Biochemist: The target is a bacterial GyrI-like domain-containing protein: MDTVALKPRIVTMGEWTAVGLALDCPNYDCQGISELWQRLNAFLGRIDAPRDRYGISIPMPGGKGIHYWTAVRLMPGDAIPAGLDSIAIPSKRYAVWHFHDDPHRLPRAMGDIFSRRLLDAGLHHDPHWVALEHYPAGFLDEQGGKLHCDLMVAIS

The starting minibinder is: MKDLLKNYKNKEEAKKFLKFLLSQTADTAIALIEEASGSGGGSPATQKAIEKIKKDSEEYVEELFKE

This is the structural model for those sequences.
């Protein structure tokens, strides 16, 4: 079963603060994505608290690259730990596709969203778009190796 | 694949962006599999999954930009 739904859900997320680590990818040239995740994940292991994790892609001003973040959502009462940065994510509407499948299929699922699924759904990404990858705590099935996440694109 | 280029005015930029998405998402998937596998992340099943992620993302790039 191809387990990415053809039609997305539409969800509004209010303003929130992402806390984590960022990487600049000028000209869409990224090095160190895995290391960025490893650094965030090591931090989360030290606080021994299960947290949802976010991959966040934000276009650079001028349109020639991406700021990529690995982050958690700042919760009320949280302090921003030393060594992590924060960014405010404005309130936006998102098209949301749930992914639940073998991890090797995730890159194609993401590529398909931007190459065909948005248009097939009659949707357009926001000109000041944000793309979110939401990995809930427990994002990987213990035995089956299937990955759970929501792939989300801000829409206009 | 025509949909991506239709949504972006610059075809070269759209190709770079799509390649970024595939590469970044592959790296993310690998990192998350390694994290979920814990300290012993080198199991044969884990390594096979990692290899498949790399292979499939490379194949998809070729499919998407085949002329």
């Amino acid at each position: 079963m191809d387990t990415v739904a053809l039609k997305p859900r539409i969800v509004t997320m209010g303003e929130w603060t992402a806390v984590g680590l960022a990487l600049d990818c000028p000209n869409y040239d990224c090095q160190g994505i895995s290391e960025l995740w490893q650094r965030l994940n090591a931090f989360l292991g030290r606080i021994d608290a299960p947290r949802d994790r976010y991959g966040i892609s934000i276009p650079m001003p001028g349109g020639k690259g991406i700021h990529y973040w690995t982050a958690v959502r700042l919760m009320p009462g949280d302090a921003i730990p030393a060594g992590l940065d924060s960014i405010a994510i404005p309130s936006k509407r998102y098209a949301v596709w749930h992914f639940h499948d073998d991890p090797h299929r995730l890159p194609r699922a993401m590529g398909d969203i931007f190459s065909r699924r948005l248009l097939d759904a009659g949707l357009h990404h926001d000109p000041h778009w944000v793309a979110l990858e939401h990995y809930p705590a427990g994002f990987l099935d213990e035995q089956g190796g299937k990955l759970h996440c929501d792939l989300m694109v801000a829409i206009s | 694949m025509k949909d991506l280029l239709k949504n972006y005015k610059n075809k070269e930029e759209a190709k770079k962006f799509l390649k970024f998405l595939l590469s970044q998402t592959a790296d993310t998937a690998i990192a998350l599999i390694e994290e979920a596998s814990g300290s012993g992340g080198g199991s044969p099943a884990t390594q096979k999954a990692i290899e498949k992620i790399k292979k499939d993302s490379e194949e998809y790039v070729e499919e998407l930009f085949k002329e």

Structural biologist: All structures and binding effects here are computed, and none has been checked by experiment.

Biochemist: What do the substitutions Glu13Asn, Lys52Phe and Glu63Lys do?

Structural biologist: Computed binding goes down. In the binder's first helix, the shorter Asn13 loses the hydrogen bond to target Tyr28. In the second, Phe52 leaves target His104, and the charge reversal at 63 breaks a salt bridge with target Arg108. Their separate costs are unknown.

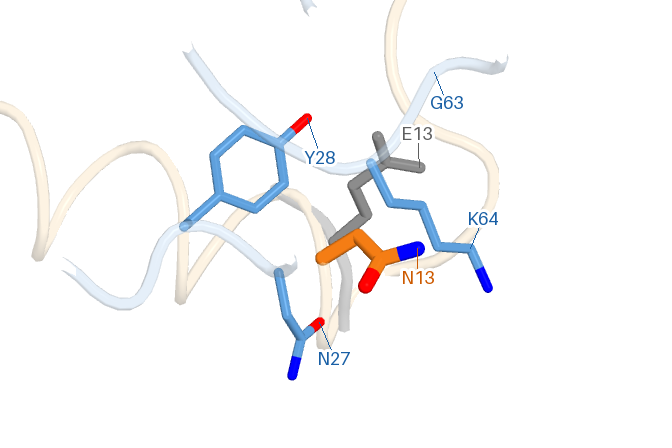
Glu13Asn near target Tyr28 and Lys64, with the old side chain gray, the new one orange and target residues blue. The close-ups each come from a single predicted structure, whose polar contacts are dashed; the text goes by what most predictions agree on, which may be fewer bonds.

Biochemist: How about Glu13Gln with Phe20Gln, both in the first helix?

Structural biologist: That candidate scores level with the parent sequence, which stays. Gln13 trades target Tyr28 for a hydrogen bond to the Gly63 backbone. Gln20 loses the ring's contact with target Ile66 but bonds to the Cys30 backbone, so new polar contacts may offset the losses.

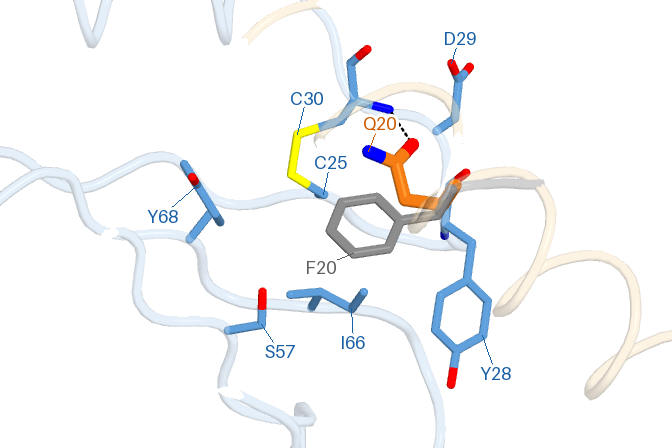
Phe20Gln beside target Tyr28, Cys30 and Ile66.

Biochemist: And Thr28Met with Glu34Thr, further along that helix?

Structural biologist: The pair underperforms in silico. Methionine still lies against target Trp37 and Tyr135, but lacks the hydroxyl that bonded to Trp37 and Tyr68. That is the likelier cost, since binder position 34 only grazes target Gln38 either way.

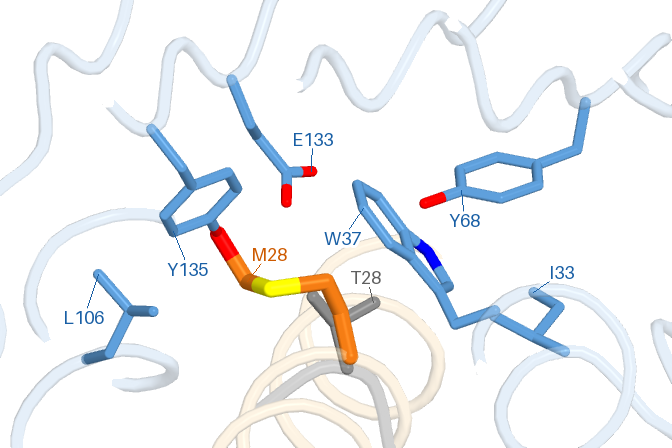
Thr28Met among target Trp37, Tyr68 and Tyr135.

Biochemist: What about Leu4Phe in the N-terminal loop and Leu18Phe in the first helix?

Structural biologist: They are expected to enhance affinity, and both enter the parent sequence. Leu18 touched only target Gly111, whereas Phe18 also reaches Phe114 and Ser115, plausibly covering that patch better with its broad ring. Phe4 keeps target Ser115 but loses Phe114.

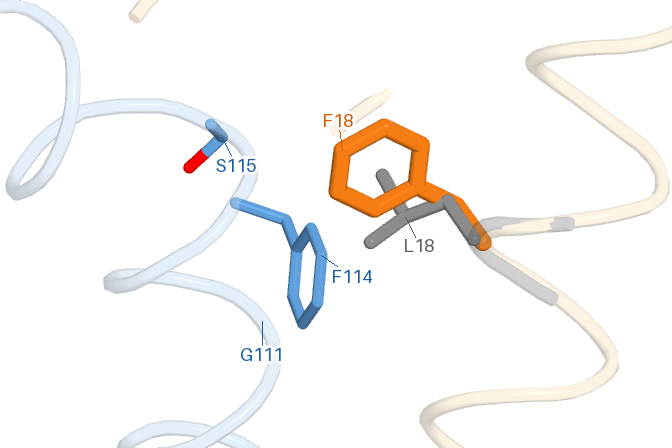
Leu18Phe beside target Gly111, Phe114 and Ser115.

Biochemist: How do Met1Trp, Phe20Tyr and Tyr60Phe fare?

Structural biologist: They score below the parent sequence. The N-terminal Trp1 finds target Gly111 and Ser115, and Tyr20 bonds to target Ser57 while leaving Tyr28. In the second helix, Phe60 keeps target Arg108 but loses Gly111 and the hydrogen bond to Asp112. No single cause stands out.

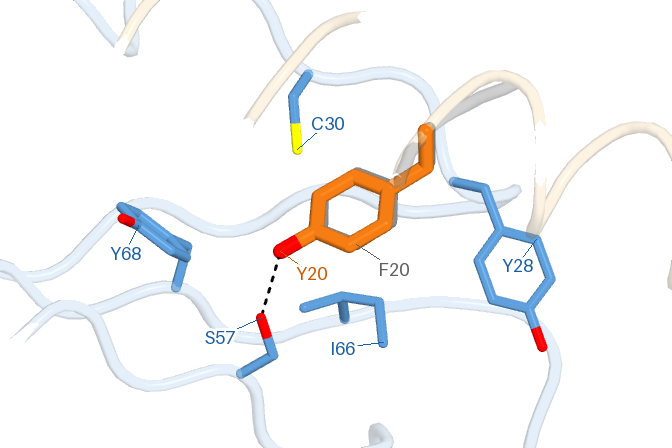
Phe20Tyr near target Tyr28, Ser57 and Ile66.

Biochemist: Suppose the binder takes Tyr8Phe and Ile33Val?

Structural biologist: Computed binding is essentially unchanged, so neither is kept. Without its hydroxyl, loop residue 8 loses a hydrogen bond to the target's Phe114 backbone, while the smaller Val33 still meets target Pro103. New hydrogen bonds from binder Glu34 and Tyr60 may compensate.

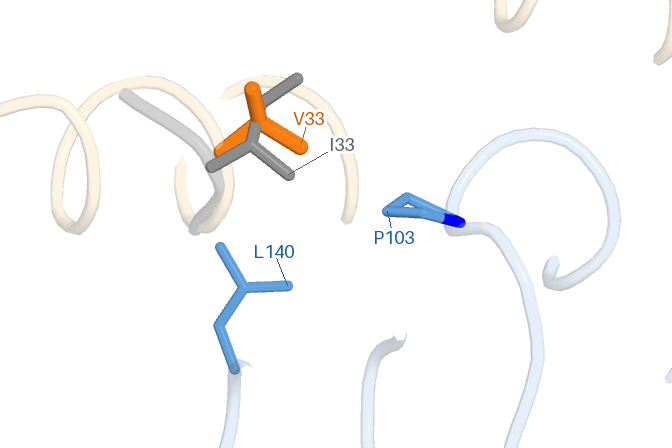
Ile33Val near target Pro103 and Leu140.

Biochemist: What happens with Phe4Leu, Phe17Leu and Ser57Glu?

Structural biologist: The candidate scores about the same, and the parent sequence stands. Leu4 retains target Ser115. In the first helix, Leu17 keeps target Tyr28 but loses Phe114 and Trp129; in the second, Glu57 hardly reaches target Pro107. Tolerating leucine at 4 suggests that Phe18 drove the earlier gain.

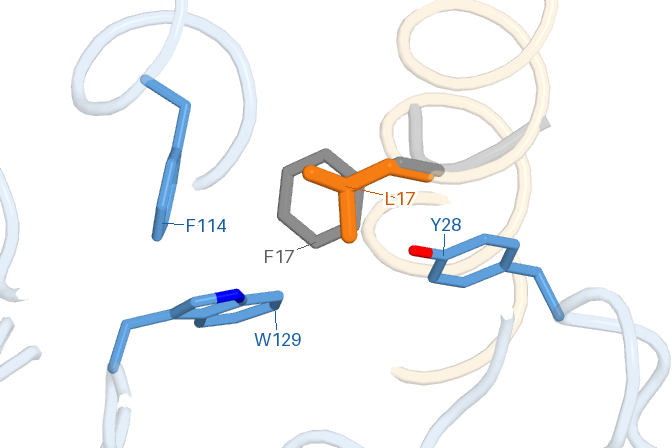
Phe17Leu near target Tyr28, Phe114 and Trp129.

Biochemist: And Asp27Phe, Glu35Asp and Glu63Tyr?

Structural biologist: Together they are computed to be unfavorable. In the first helix, Phe27 still touches target Ile33 but loses the backbone hydrogen bond to Ser34, while the shorter Asp35 preserves the salt bridge with target Arg53. Uncharged Tyr63 gives up target Arg108. Which change matters most is unresolved.

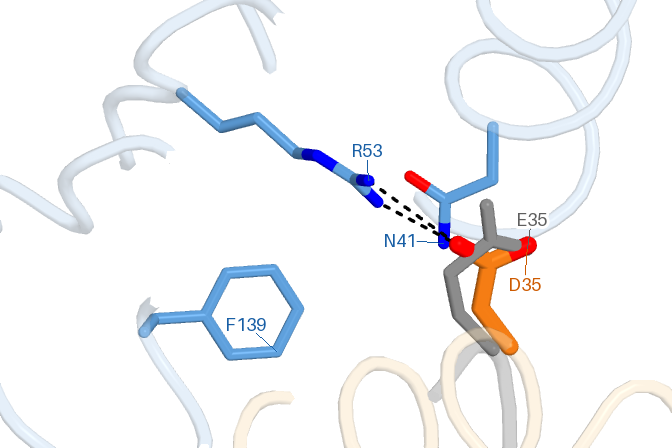
Glu35Asp near target Asn41 and Arg53.

Biochemist: What do Leu21Phe and Ala29Trp do in the first helix?

Structural biologist: Computed binding drops sharply. Phe21 adds target Ser57, Val130 and Ala131 to the leucine's Met110 and Phe114, and Trp29 presses on target Pro103, which alanine only brushed. Yet the second helix loses contacts with target Pro103 and His104, so the added bulk may crowd it away.

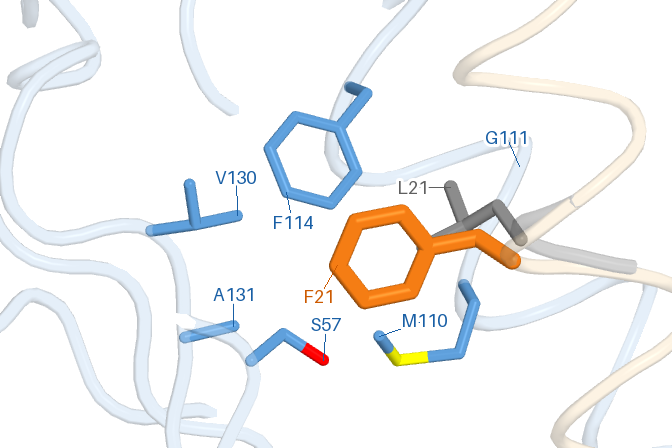
Leu21Phe among target Met110, Phe114 and Ala131.

Biochemist: How about Asp27Pro, Tyr60His and Glu63Thr?

Structural biologist: This candidate outperforms the parent sequence in silico and replaces it. Pro27 keeps target Ile33 and the backbone hydrogen bond to Ser34, and now also nestles against Ser34. His60 retains only target Arg108, and Thr63 forfeits the salt bridge, so neither that bridge nor the Asp112 bond seems essential. Binder Phe4 gains target Phe114, and Tyr8 gains the His125 backbone and Pro127. No substitution can be credited alone.

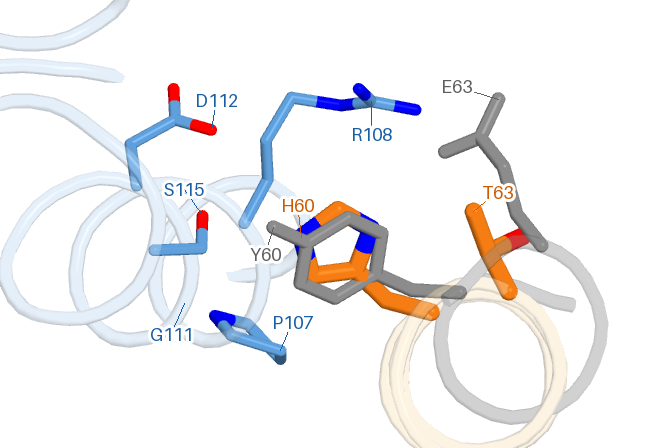
Tyr60His and Glu63Thr near target Arg108, Gly111 and Asp112.

Biochemist: What follows from Glu35Ile and Leu64His?

Structural biologist: They are expected to reduce affinity greatly. Ile35 touches target Trp37, Gln38 and Asn41 but cannot pair with Arg53. Near the second helix's end, Leu64 covered target Gly111, Phe114 and Ser115; the more polar histidine keeps only Gly111. Either loss could matter.

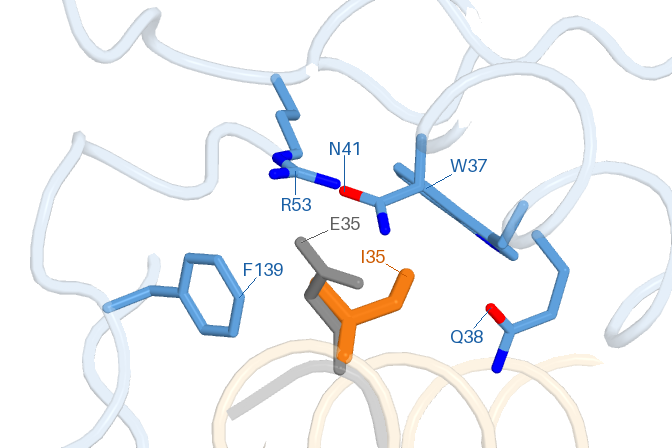
Glu35Ile near target Trp37, Asn41 and Arg53.

Biochemist: And Pro27Gly, Glu34Asp and Leu64Ile?

Structural biologist: That candidate scores far below the parent sequence. Gly27 largely withdraws from target Ile33 and Ser34 and may loosen the helix, while Asp34 retains a hydrogen bond to target Gln38. Ile64 misses target Phe114, suggesting that shape matters there as well as hydrophobicity.

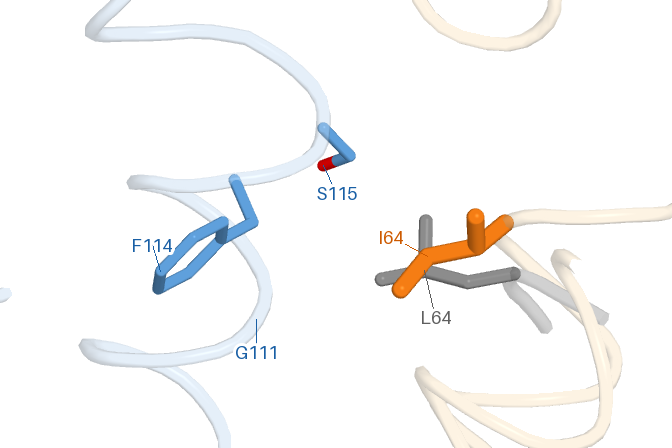
Leu64Ile beside target Gly111, Phe114 and Ser115.

Biochemist: What about Lys16Tyr with Glu34His, in the first helix?

Structural biologist: The pair underperforms badly in silico. Tyr16 rests against target Tyr28 as lysine did, while His34 loses the bond to target Gln38. Binder Phe4 and Tyr8 also shed contacts, but the local changes hardly explain so large a drop.

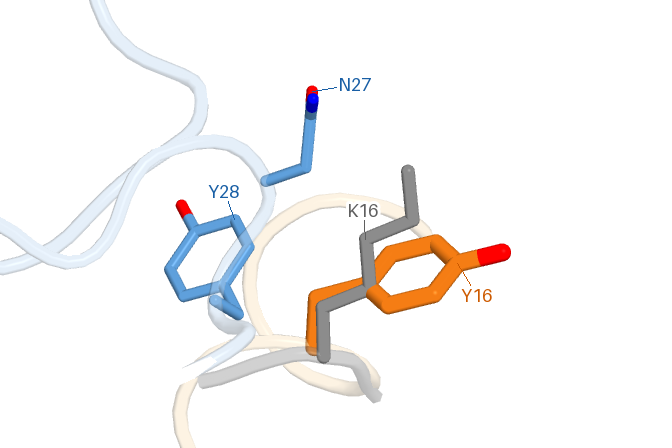
Lys16Tyr beside target Asn27 and Tyr28.

Biochemist: How do Glu13Pro, Phe17Tyr and Phe18Lys compare?

Structural biologist: Computed binding falls steeply. Pro13 trades a hydrogen bond to target His128 for contact with Trp129. Tyr17 gains hydrogen bonds to target His125 and the Trp129 backbone, but Lys18 abandons the ring's contacts with Phe114 and His125. A charge probably suits that aromatic patch poorly.

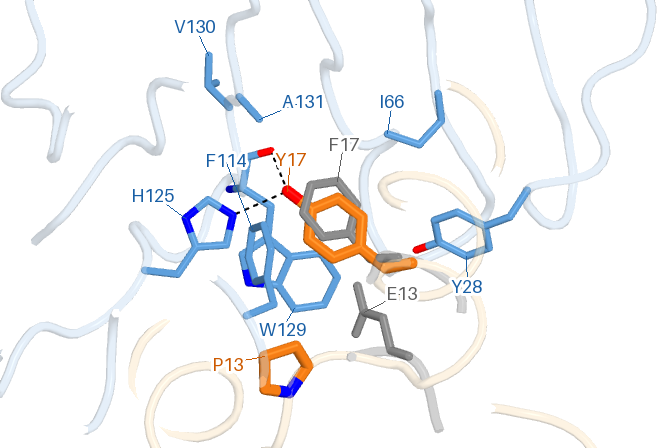
Phe17Tyr and Glu13Pro near target Tyr28, His125 and Trp129.

Biochemist: And Phe20Ile, Pro27Tyr and Ile30Phe, all in the first helix?

Structural biologist: They are computed to be strongly unfavorable, and the binder shifts position. Ile20 loses the ring's contacts with target Cys30, Ile33 and Tyr68. Tyr27 reaches toward target Cys30 and Gln31, while Phe30, like isoleucine, only skims target Ser34. The redistributed bulk may unseat the helix.

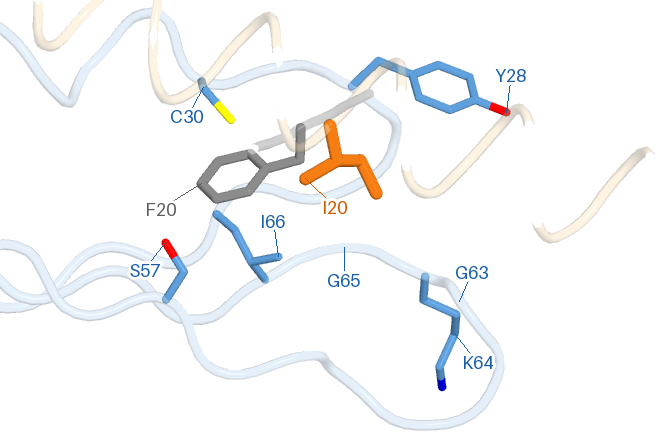
Phe20Ile near target Tyr28, Cys30 and Ile66.

Biochemist: What do Glu35Ala and Leu64Val do?

Structural biologist: They score far below the parent sequence. Ala35 keeps target Asn41 but loses the Arg53 salt bridge, and Val64, apparently too short, has no lasting target contact. As before, the effects at these positions cannot be separated.

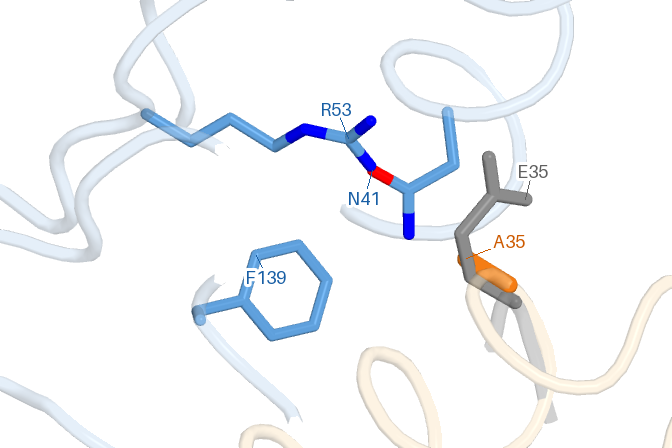
Glu35Ala near target Asn41 and Arg53.

Biochemist: Which design is best overall?

Structural biologist: The one carrying Leu4Phe, Leu18Phe, Asp27Pro, Tyr60His and Glu63Thr, which far outperforms the start in silico: MKDFLKNYKNKEEAKKFFKFLLSQTAPTAIALIEEASGSGGGSPATQKAIEKIKKDSEEHVETLFKE

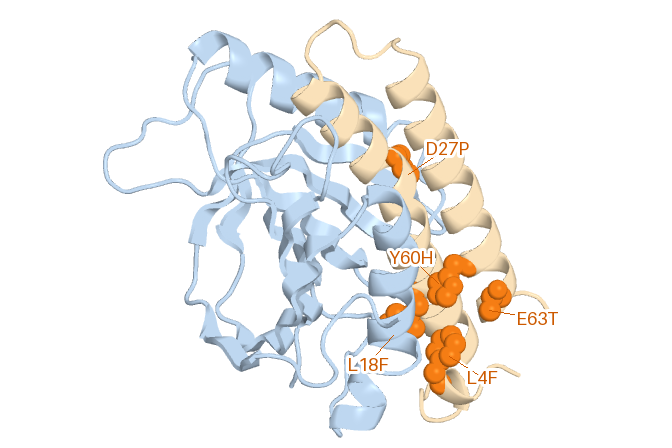
The final complex, with the target pale blue, the binder pale orange and side chains that differ from the start as orange spheres.

Biochemist: So what does this target want from a binder?

Structural biologist: The predictions favor hydrophobic cover around target Phe114, from binder Phe18 and Leu64, with Leu21 against target Met110 and Leu32 against Trp37. They favor proline at 27 beside target Ser34, Thr28's hydroxyl for target Trp37 and Tyr68, and an acid at 35 facing Arg53. Binder positions 4, 17 and 33 appear to tolerate smaller hydrophobic residues, and the salt bridge from 63 seems dispensable.

They argue against added bulk at 21 and 29 together, glycine or aromatics at 27, lysine at 18, and polar or beta-branched residues at 64. Since every candidate combines substitutions, each preference remains an inference.